The target is a flavodoxin-like domain-containing protein from a Deltaproteobacteria bacterium.

Target sequence: MALYKKRILILQHSSTGVSAKLGRMARGHLEAAGHKVRVEAIRPRRPLPYLLNLIISFIPGVSLPTLELAAKLEDFDALLLIFPKWTFAHPLINDFIKNQSRRLPPTALIVTCGGWDEDRYLEGYLRKLREARVPLLGGETFRRKSVDRGLATMILRLKLRRWFS

Starting minibinder sequence: MIDILKEVLKVVAKNREYAEYFFYLILFLIYLLKKKKNGSVSDDEIFYNIDGNPVTAKELQEKFKQLFGEDHPENLQKEVEENF

Co-folded model of the target and the binder:
């Protein structure tokens, strides 16, 4: 009898491909550890110019509508959210959390960044999930250069093993 | 649109750090527009920061990367070149 450890959904949003690359790496690590994994992107209902998204991201708590997921959250034992740091908020992630928090399984976060104040940003999103009563597995930040140069691989593998054991 | 801008202005008015971010975003956009119009901008060209102090185009690019990370300059440059 084949026994999967867990059914894991990876949801990612990526504007430059870094979060998408981490999603692919995380899938590989989790599948090698015996999990069943699905990857899906969070997508805006109405895409906006990049500059407008960046300006809007100055507003804490700002939310912009997202498309419905093809995946059903109830089909999964755990969730990995991967998204880039924008200025002070991520409007699509805020919308997703607002609309789906009651259905979220135990959740881990990865925030990708160019390299400033990422810990405060991550802690803000961990707090947001905690206030929504989502069971938290943990969170981590990865800088773009670390991902591009392959330096993130060991840290990622160790964190995933801990979060999804 | 106007309501969003008012809300952004309220945020930046309350916090010097946020105002600095916003001002450097505006300066970087001005730099990119000038670069598109003229084909290039000298590294030594002078812009003025929120305090009125001079910054060169080279310093502006470096400061923007420090504040927003390396991904946003490339995406903004592409958008300006394609849409403006």
């Amino acid at each position: 009898m084949a026994l999967y450890k867990k059914r894991i959904l990876i949801l990612q949003h990526s504007s430059t491909g870094v979060s998408a690359k981490l999603g692919r790496m995380a899938r590989g690590h989790l599948e090698a550890a015996g999990h069943k994994v699905r990857v899906e992107a969070i997508r805006p209902r109405r895409p906006l110019p990049y500059l407008l998204n960046l300006i809007i991201s100055f507003i804490p708590g700002v939310s912009l509508p997202t498309l419905e997921l093809a995946a059903k959250l109830e089909d999964f034992d755990a969730l990995l959210l991967i998204f880039p740091k924008w200025t002070f908020a991520h409007p699509l992630i805020n919308d997703f959390i607002k609309n789906q928090s009651r259905r979220l399984p135990p959740t881990a976060l990865i925030v990708t960044c160019g390299g400033w104040d990422e810990d405060r940003y991550l802690e803000g999103y961990l707090r947001k999930l905690r206030e929504a009563r989502v069971p938290l597995l943990g969170g981590e930040t990865f800088r773009r250069k670390s991902v591009d140069r392959g330096l993130a691989t060991m840290i990622l593998r160790l964190k995933l093993r801990r979060w999804f054991s | 649109m106007i309501d969003i801008l008012k809300e952004v202005l309220k945020v930046v008015a309350k916090n010097r750090e946020y105002a600095e971010y916003f001002f450097y975003l505006i300066l970087f956009l001005i730099y990119l527009l000038k670069k598109k119009k003229n084909g290039s901008v000298s590294d030594d060209e002078i812009f003025y920061n929120i305090d009125g102090n001079p910054v060169t185009a080279k310093e502006l690019q470096e400061k923007f990367k420090q504040l927003f990370g390396e991904d946003h300059p490339e995406n903004l440059q592409k958008e300006v070149e394609e849409n403006f």

Every structure here is computed, and every gain, loss or unchanged result is likewise an estimate, not a measurement.

## Mutant 1

The binder's edits are tyrosine 21 to tryptophan and phenylalanine 22 to tyrosine in helix 2, and glutamate 79 to histidine in helix 4. The mutant is predicted to bind much more weakly than the starting design.

Originally, both rings lie against the target's Phe58, while Glu79 hydrogen-bonds to the backbone of the target's Tyr50 and Leu51. Larger rings may crowd Phe58, and histidine may replace the carboxylate poorly, but the mutant has no reliable placement to show which matters.

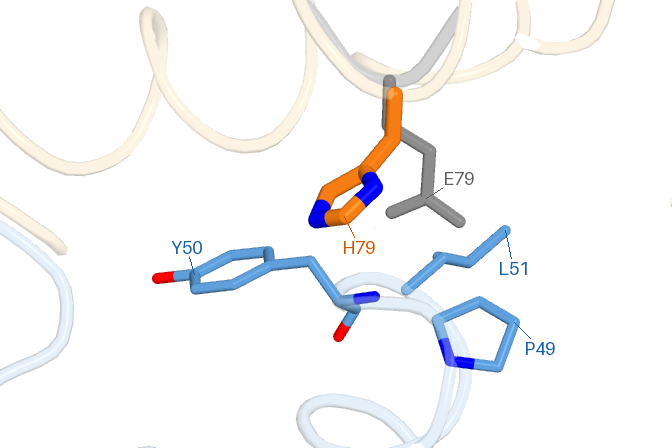
Glutamate 79 to histidine, overlaid on the earlier pose near the target's Pro49, Tyr50 and Leu51, with the old side chain gray, the new one orange and target residues blue. Throughout, dashed lines are the polar contacts of just the one model drawn; the description keeps to bonds found in a majority of the models.

## Mutant 2

Phenylalanine 22 to proline is paired with aspartate 71 to glycine in helix 4. Predicted binding is far weaker than for the starting design.

The edits remove a ring from the target's Phe58 and a salt bridge to its Arg144. Proline and glycine also tend to destabilize helices, which may be why no dependable pose emerges.

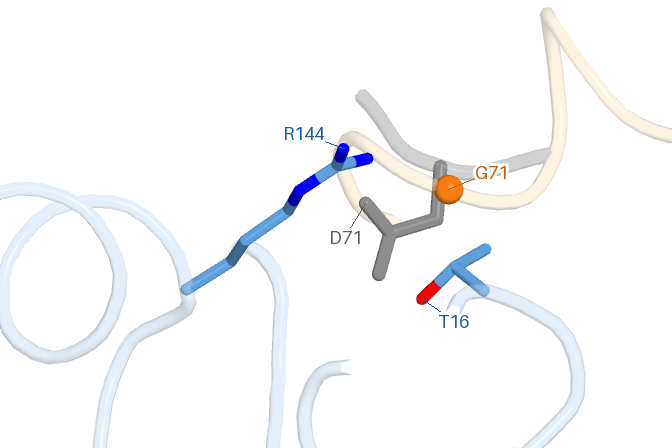
Aspartate 71 to glycine, with the target's Thr16 and Arg144.

## Mutant 3

Helix 4 takes glutamate 70 to glutamine and aspartate 71 to threonine. This mutant is expected to bind more weakly than the starting design, which remains the running best.

The old acids pair with the target's Lys145 and Arg144, respectively. Neutralizing both plausibly loses attraction to this positive patch, though the new contacts cannot be modelled with confidence.

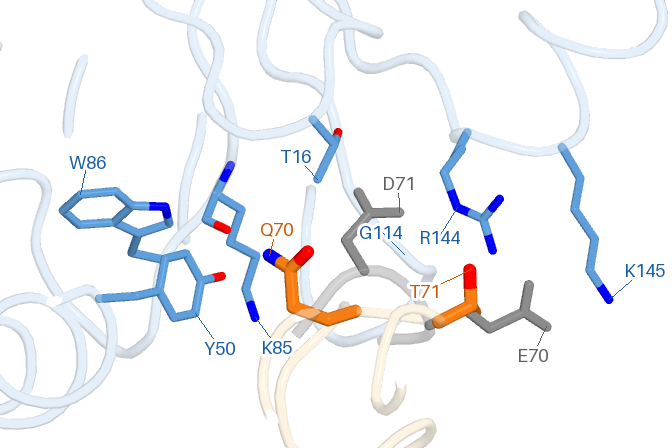
Glutamate 70 to glutamine and aspartate 71 to threonine, overlaid on the earlier pose near the target's Thr16, Arg144 and Lys145.

## Mutant 4

The single edit is tyrosine 21 to histidine. It is predicted to bind more tightly and becomes the running best.

His21 keeps tyrosine's contacts with the target's Phe58 and Phe88 and adds Trp116, which the binder's Leu67 now also touches. The smaller ring may let this aromatic cluster settle closer to the binder.

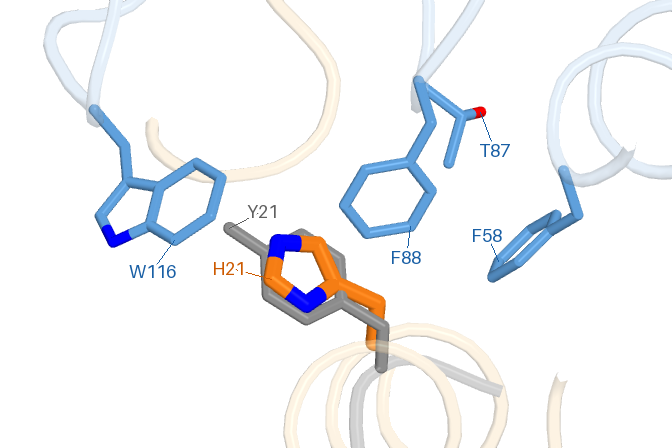
Tyrosine 21 to histidine, among the target's Phe58, Phe88 and Trp116.

## Mutant 5

This mutant combines valine 11 to phenylalanine in helix 1, aspartate 71 to serine and glutamate 79 to phenylalanine. It is predicted to bind more weakly than the running best.

Phe11 extends from the target's Pro60 to Ile59, and Ser71 trades Thr16 for a hydrogen bond to Arg144. Phe79 touches the target's Pro49 and Leu51 but cannot make glutamate's backbone hydrogen bonds, a loss that may outweigh the added packing.

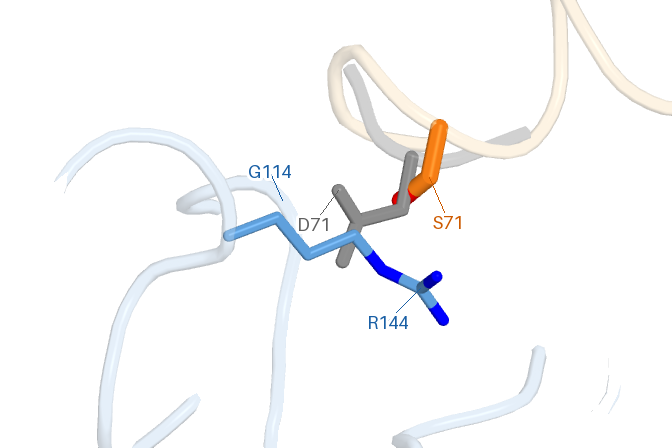
Aspartate 71 to serine near the target's Gly114 and Arg144, with the old binder overlaid on the new pose.

## Mutant 6

The edits are glutamate 7 to isoleucine in helix 1 and tyrosine 18 to lysine in helix 2. Tighter binding is predicted, and both carry forward in the running best.

Position 7 still meets the target's Ile59, now with a hydrocarbon side chain that should suit it better. Lys18 takes over tyrosine's contact with the target's Phe88, and the binder's Val12 and Glu70 gain the target's Phe58 and Val18, respectively. Neither edit can be credited separately.

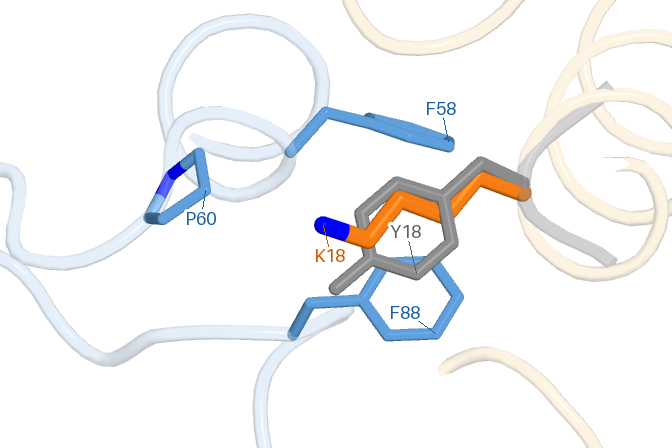
Tyrosine 18 to lysine, beside the target's Phe58, Pro60 and Phe88.

## Mutant 7

Helix 2 receives glutamate 17 to aspartate and histidine 21 to asparagine. The pair is predicted to weaken binding relative to the running best.

Asp17 still touches the target's Trp116 but loses the salt bridge to Arg120, probably for lack of reach. Asn21 keeps histidine's aromatic neighbours, though without a ring to set against them.

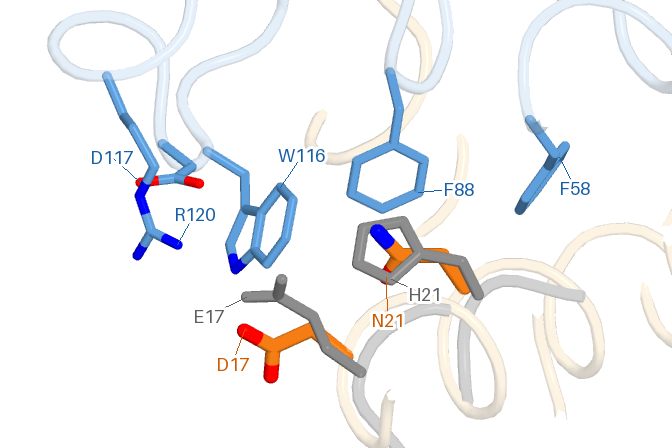
Histidine 21 to asparagine and glutamate 17 to aspartate, near the target's Phe58, Phe88, Trp116 and Arg120.

## Mutant 8

The edit is phenylalanine 68 to leucine in helix 3. The mutant is modelled as binding more weakly than the running best.

Phe68 spans the target's Phe58 and Thr87, whereas leucine reaches only Thr87. New contacts from the binder's Phe22 and Asn75 apparently do not make up for the missing ring.

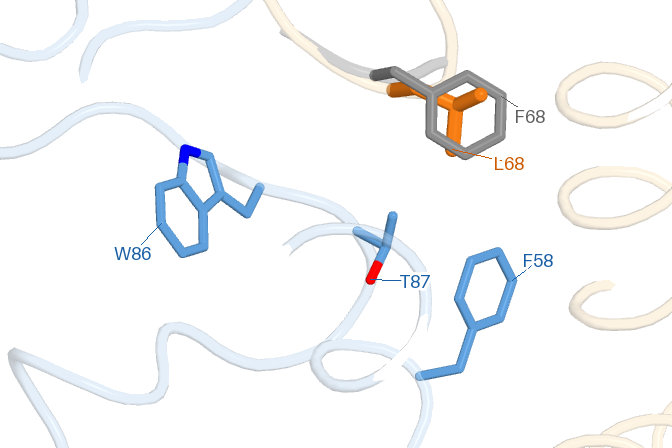
Phenylalanine 68 to leucine, with the target's Phe58, Trp86 and Thr87.

## Mutant 9

Glutamate 17 to histidine comes with glutamate 70 to glutamine. The prediction is much weaker binding than the running best.

Glu17 had paired with the target's Arg120, and Glu70 had hydrogen-bonded to its Thr112 and sat beside Arg144. Losing negative charge at both sites is a plausible cause, but the mutant's position on the target is uncertain.

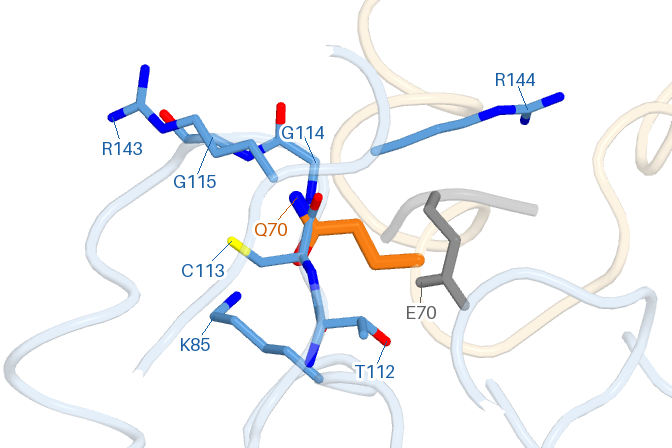
Glutamate 70 to glutamine, overlaid on the earlier pose near the target's Thr112 and Arg144.

## Mutant 10

The binder takes proline 54 to lysine in strand 2 and histidine 72 to glutamate in helix 4. It is predicted to bind far more weakly than the running best.

His72 nestles against the target's Tyr50, Leu54 and Trp86. Glutamate keeps the hydrogen bond to Tyr50 and gains a salt bridge to Arg144, but gives up that packing, suggesting that a ring matters more here than charge. The binder's position 54 makes no lasting contact either way, although it could affect the fold.

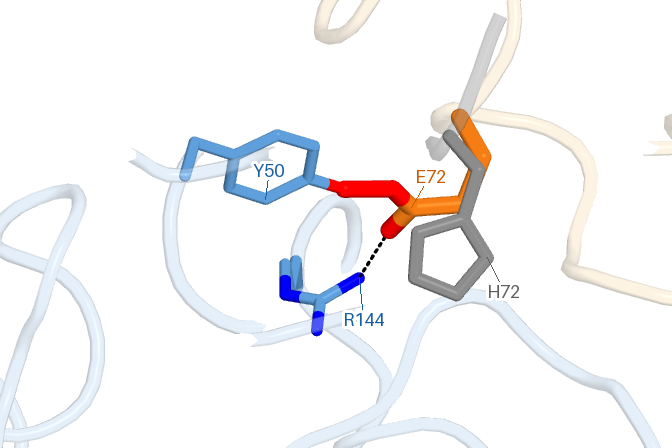
Histidine 72 to glutamate near the target's Tyr50 and Arg144, with the old binder overlaid on the new pose.

## Mutant 11

The edits are isoleucine 7 to leucine and histidine 21 to glutamate. Computed binding falls far below the running best.

Leu7 preserves the contact with the target's Ile59. Glu21 retains Phe58 but loses Phe88 and Trp116, so a carboxylate in this aromatic cluster is the likelier cause.

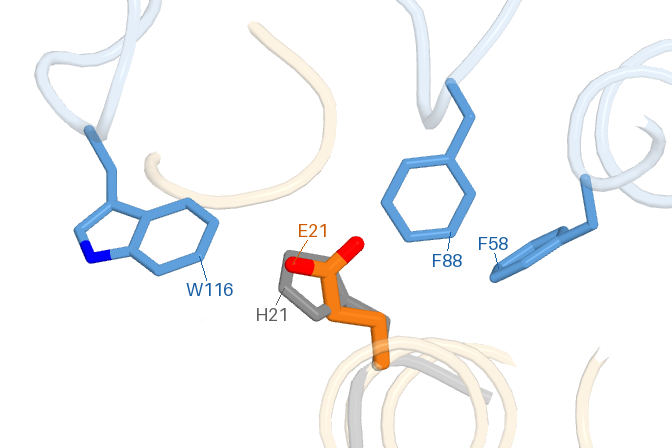
Histidine 21 to glutamate, with the target's Phe58, Phe88 and Trp116.

## Mutant 12

Lysine 18 to isoleucine is joined by glutamine 66 to serine in helix 3. This mutant is expected to bind more weakly than the running best.

Ile18 still meets the target's Phe88. Gln66 had rested on the target's Gly115 and Trp116, but the shorter serine only grazes Trp116. The binder's Val8 and Val12 also leave Phe58 as Leu25 moves onto it, so the cost may be spread out.

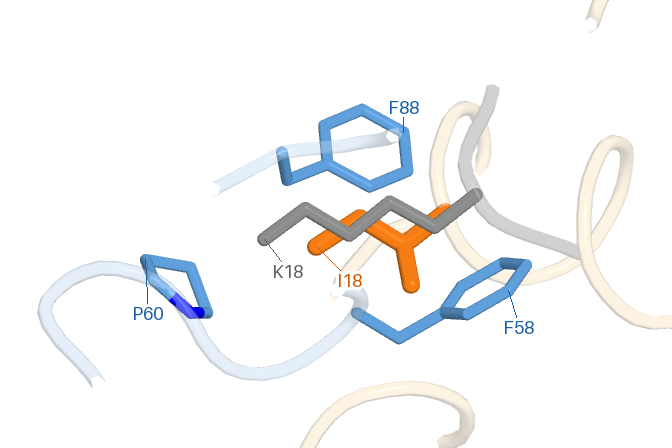
Lysine 18 to isoleucine, near the target's Phe58, Pro60 and Phe88.

## Mutant 13

The only edit is glutamine 66 to leucine. Predicted binding is about unchanged, and the running best keeps glutamine.

Leucine covers the target's Gly115 and Trp116 as glutamine does, suggesting that this contact needs sufficient size more than an amide.

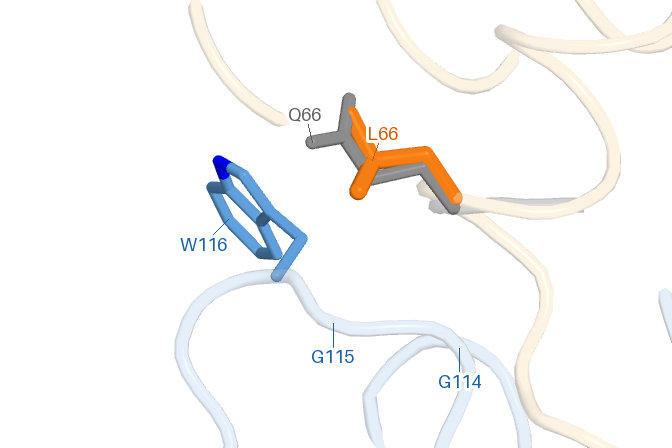
Glutamine 66 to leucine, beside the target's Gly114, Gly115 and Trp116.

## Mutant 14

The edits are glutamate 17 to arginine, leucine 29 to glutamate in helix 2, and glutamate 74 to lysine in helix 4. Together they are predicted to bind much more weakly than the running best.

Glu17 and Glu74 had formed salt bridges with the target's Arg120 and Arg144, and Leu29 had touched its Leu51. No trustworthy pose is found, perhaps because positive charges would now face arginines and an acid would face a leucine.

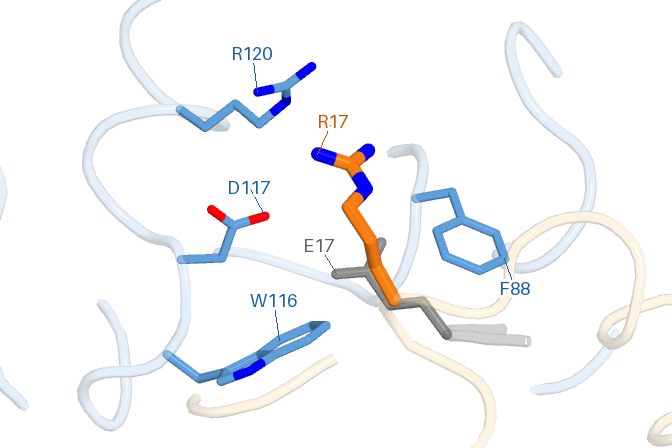
Glutamate 17 to arginine, with the target's Trp116, Asp117 and Arg120.

## Mutant 15

Helix 2 takes lysine 18 to arginine and phenylalanine 22 to leucine. Weaker binding than the running best is predicted.

Arg18 stays on the target's Phe88 and adds a hydrogen bond to the Phe58 backbone, while Leu22 still touches Phe58. These contacts do not explain the decline, though leucine may cover Phe58 less well than a ring.

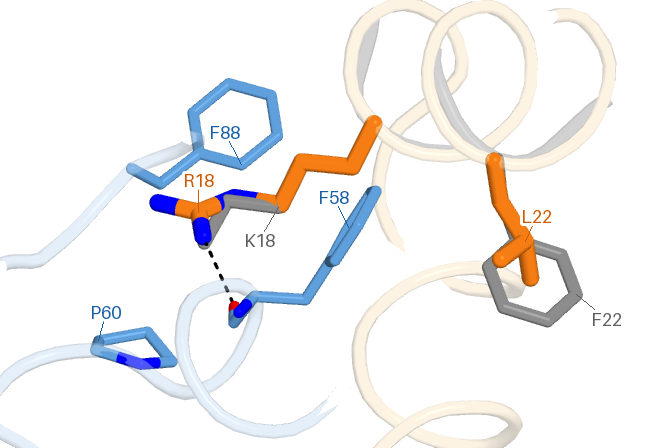
Lysine 18 to arginine and phenylalanine 22 to leucine, near the target's Phe58, Pro60 and Phe88.

## Mutant 16

This mutant has glutamate 17 to lysine, histidine 21 to tyrosine and leucine 25 to phenylalanine, all in helix 2. It is predicted to bind far more weakly than the running best.

Phe25 spreads from the target's Leu51 onto Leu54, Ile55 and Phe58. However, Lys17 loses both Arg120 and Trp116, and Tyr21 loses Phe58. The charge reversal probably contributes, as may the return to tyrosine, which fared worse than histidine in mutant 4's comparison.

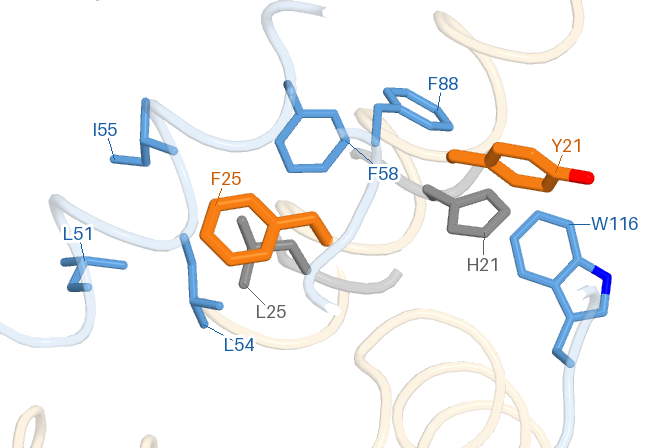
Leucine 25 to phenylalanine and histidine 21 to tyrosine, with the target's Leu51, Ile55, Phe58, Phe88 and Trp116.

## Mutant 17

Glutamine 66 to glutamate accompanies proline 73 to alanine in helix 4. The mutant is predicted to bind more tightly and becomes the running best.

Glu66 leaves the target's Gly115 but stays on Trp116, adding a hydrogen bond between their backbones. The binder's Asn75 gains a hydrogen bond to the target's Tyr50, while Glu70 loses Val18 and Thr112. Position 73 has no persistent contact before or after, but alanine might let the helix adjust, so either edit could be responsible.

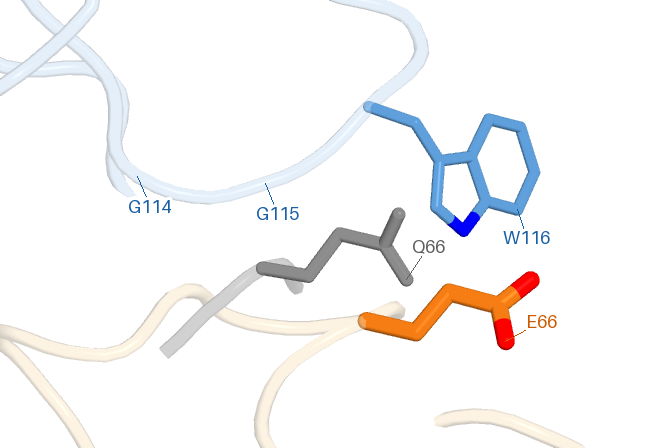
Glutamine 66 to glutamate, beside the target's Gly114, Gly115 and Trp116.

## Mutant 18

The edits are isoleucine 4 to valine and valine 11 to leucine in helix 1, and glutamate 45 to lysine in a loop. Binding is predicted to tighten over the running best, and all three are kept.

Val4 maintains the contact with the target's Ile56, and position 45 stays off the interface. Leu11 reaches the target's Ile59 as well as Pro60, and the binder's Glu17 no longer sits close to the target's like-charged Asp117. Both shifts could help, though no edit is tested alone.

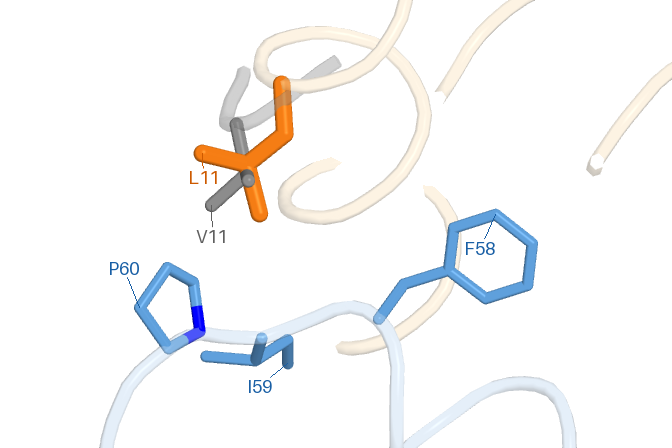
Valine 11 to leucine, near the target's Phe58, Ile59 and Pro60.

## The final design

Mutant 18 is the overall best, combining the edits of mutants 4, 6, 17 and 18. It has a confidently modelled interface and is predicted to bind much more tightly than the starting design.

Final sequence: MIDVLKIVLKLVAKNREKAEHFFYLILFLIYLLKKKKNGSVSDDKIFYNIDGNPVTAKELQEKFKELFGEDHAENLQKEVEENF

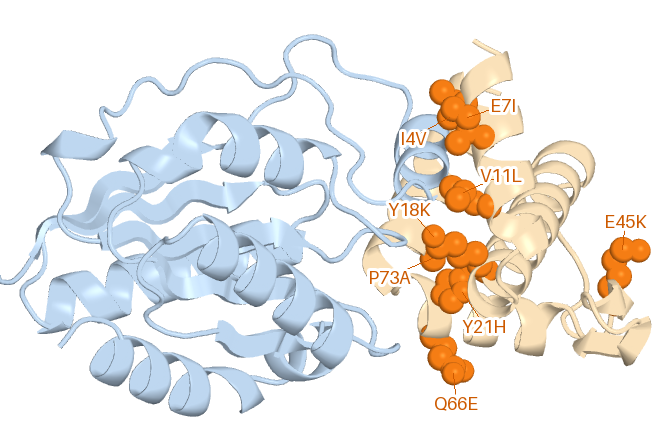
The final complex, with the target pale blue, the binder pale orange and side chains that differ from the start as orange spheres.

## What the target wants

The predictions favor aliphatic side chains at binder positions 4, 7, 8, 11, 12, 25, 29 and 76, covering the target's hydrophobic stretch from Leu51 to Pro60. Around the target's Phe58, Phe88 and Trp116, they favor a compact histidine at 21 and phenylalanines at 22 and 68, with Lys18, Glu66 and Leu67 alongside. The preferences at 21 and 68 have the clearest support, since each was tested alone.

They also favor glutamate at 17 for the target's Arg120, and acids at 70, 71 and 74 near its Arg144. At the target's Tyr50, the binder's His72 supplies a ring and a hydrogen bond, Asn75 an amide, and Glu79 a carboxylate for the backbone.

The predictions argue against shortening, neutralizing or reversing those acids, placing carboxylates at 21, 29 or 72, replacing Phe68 with leucine, and putting proline or glycine into the contacting helices. Most of these cautions come from combined edits, so the share of each remains an inference.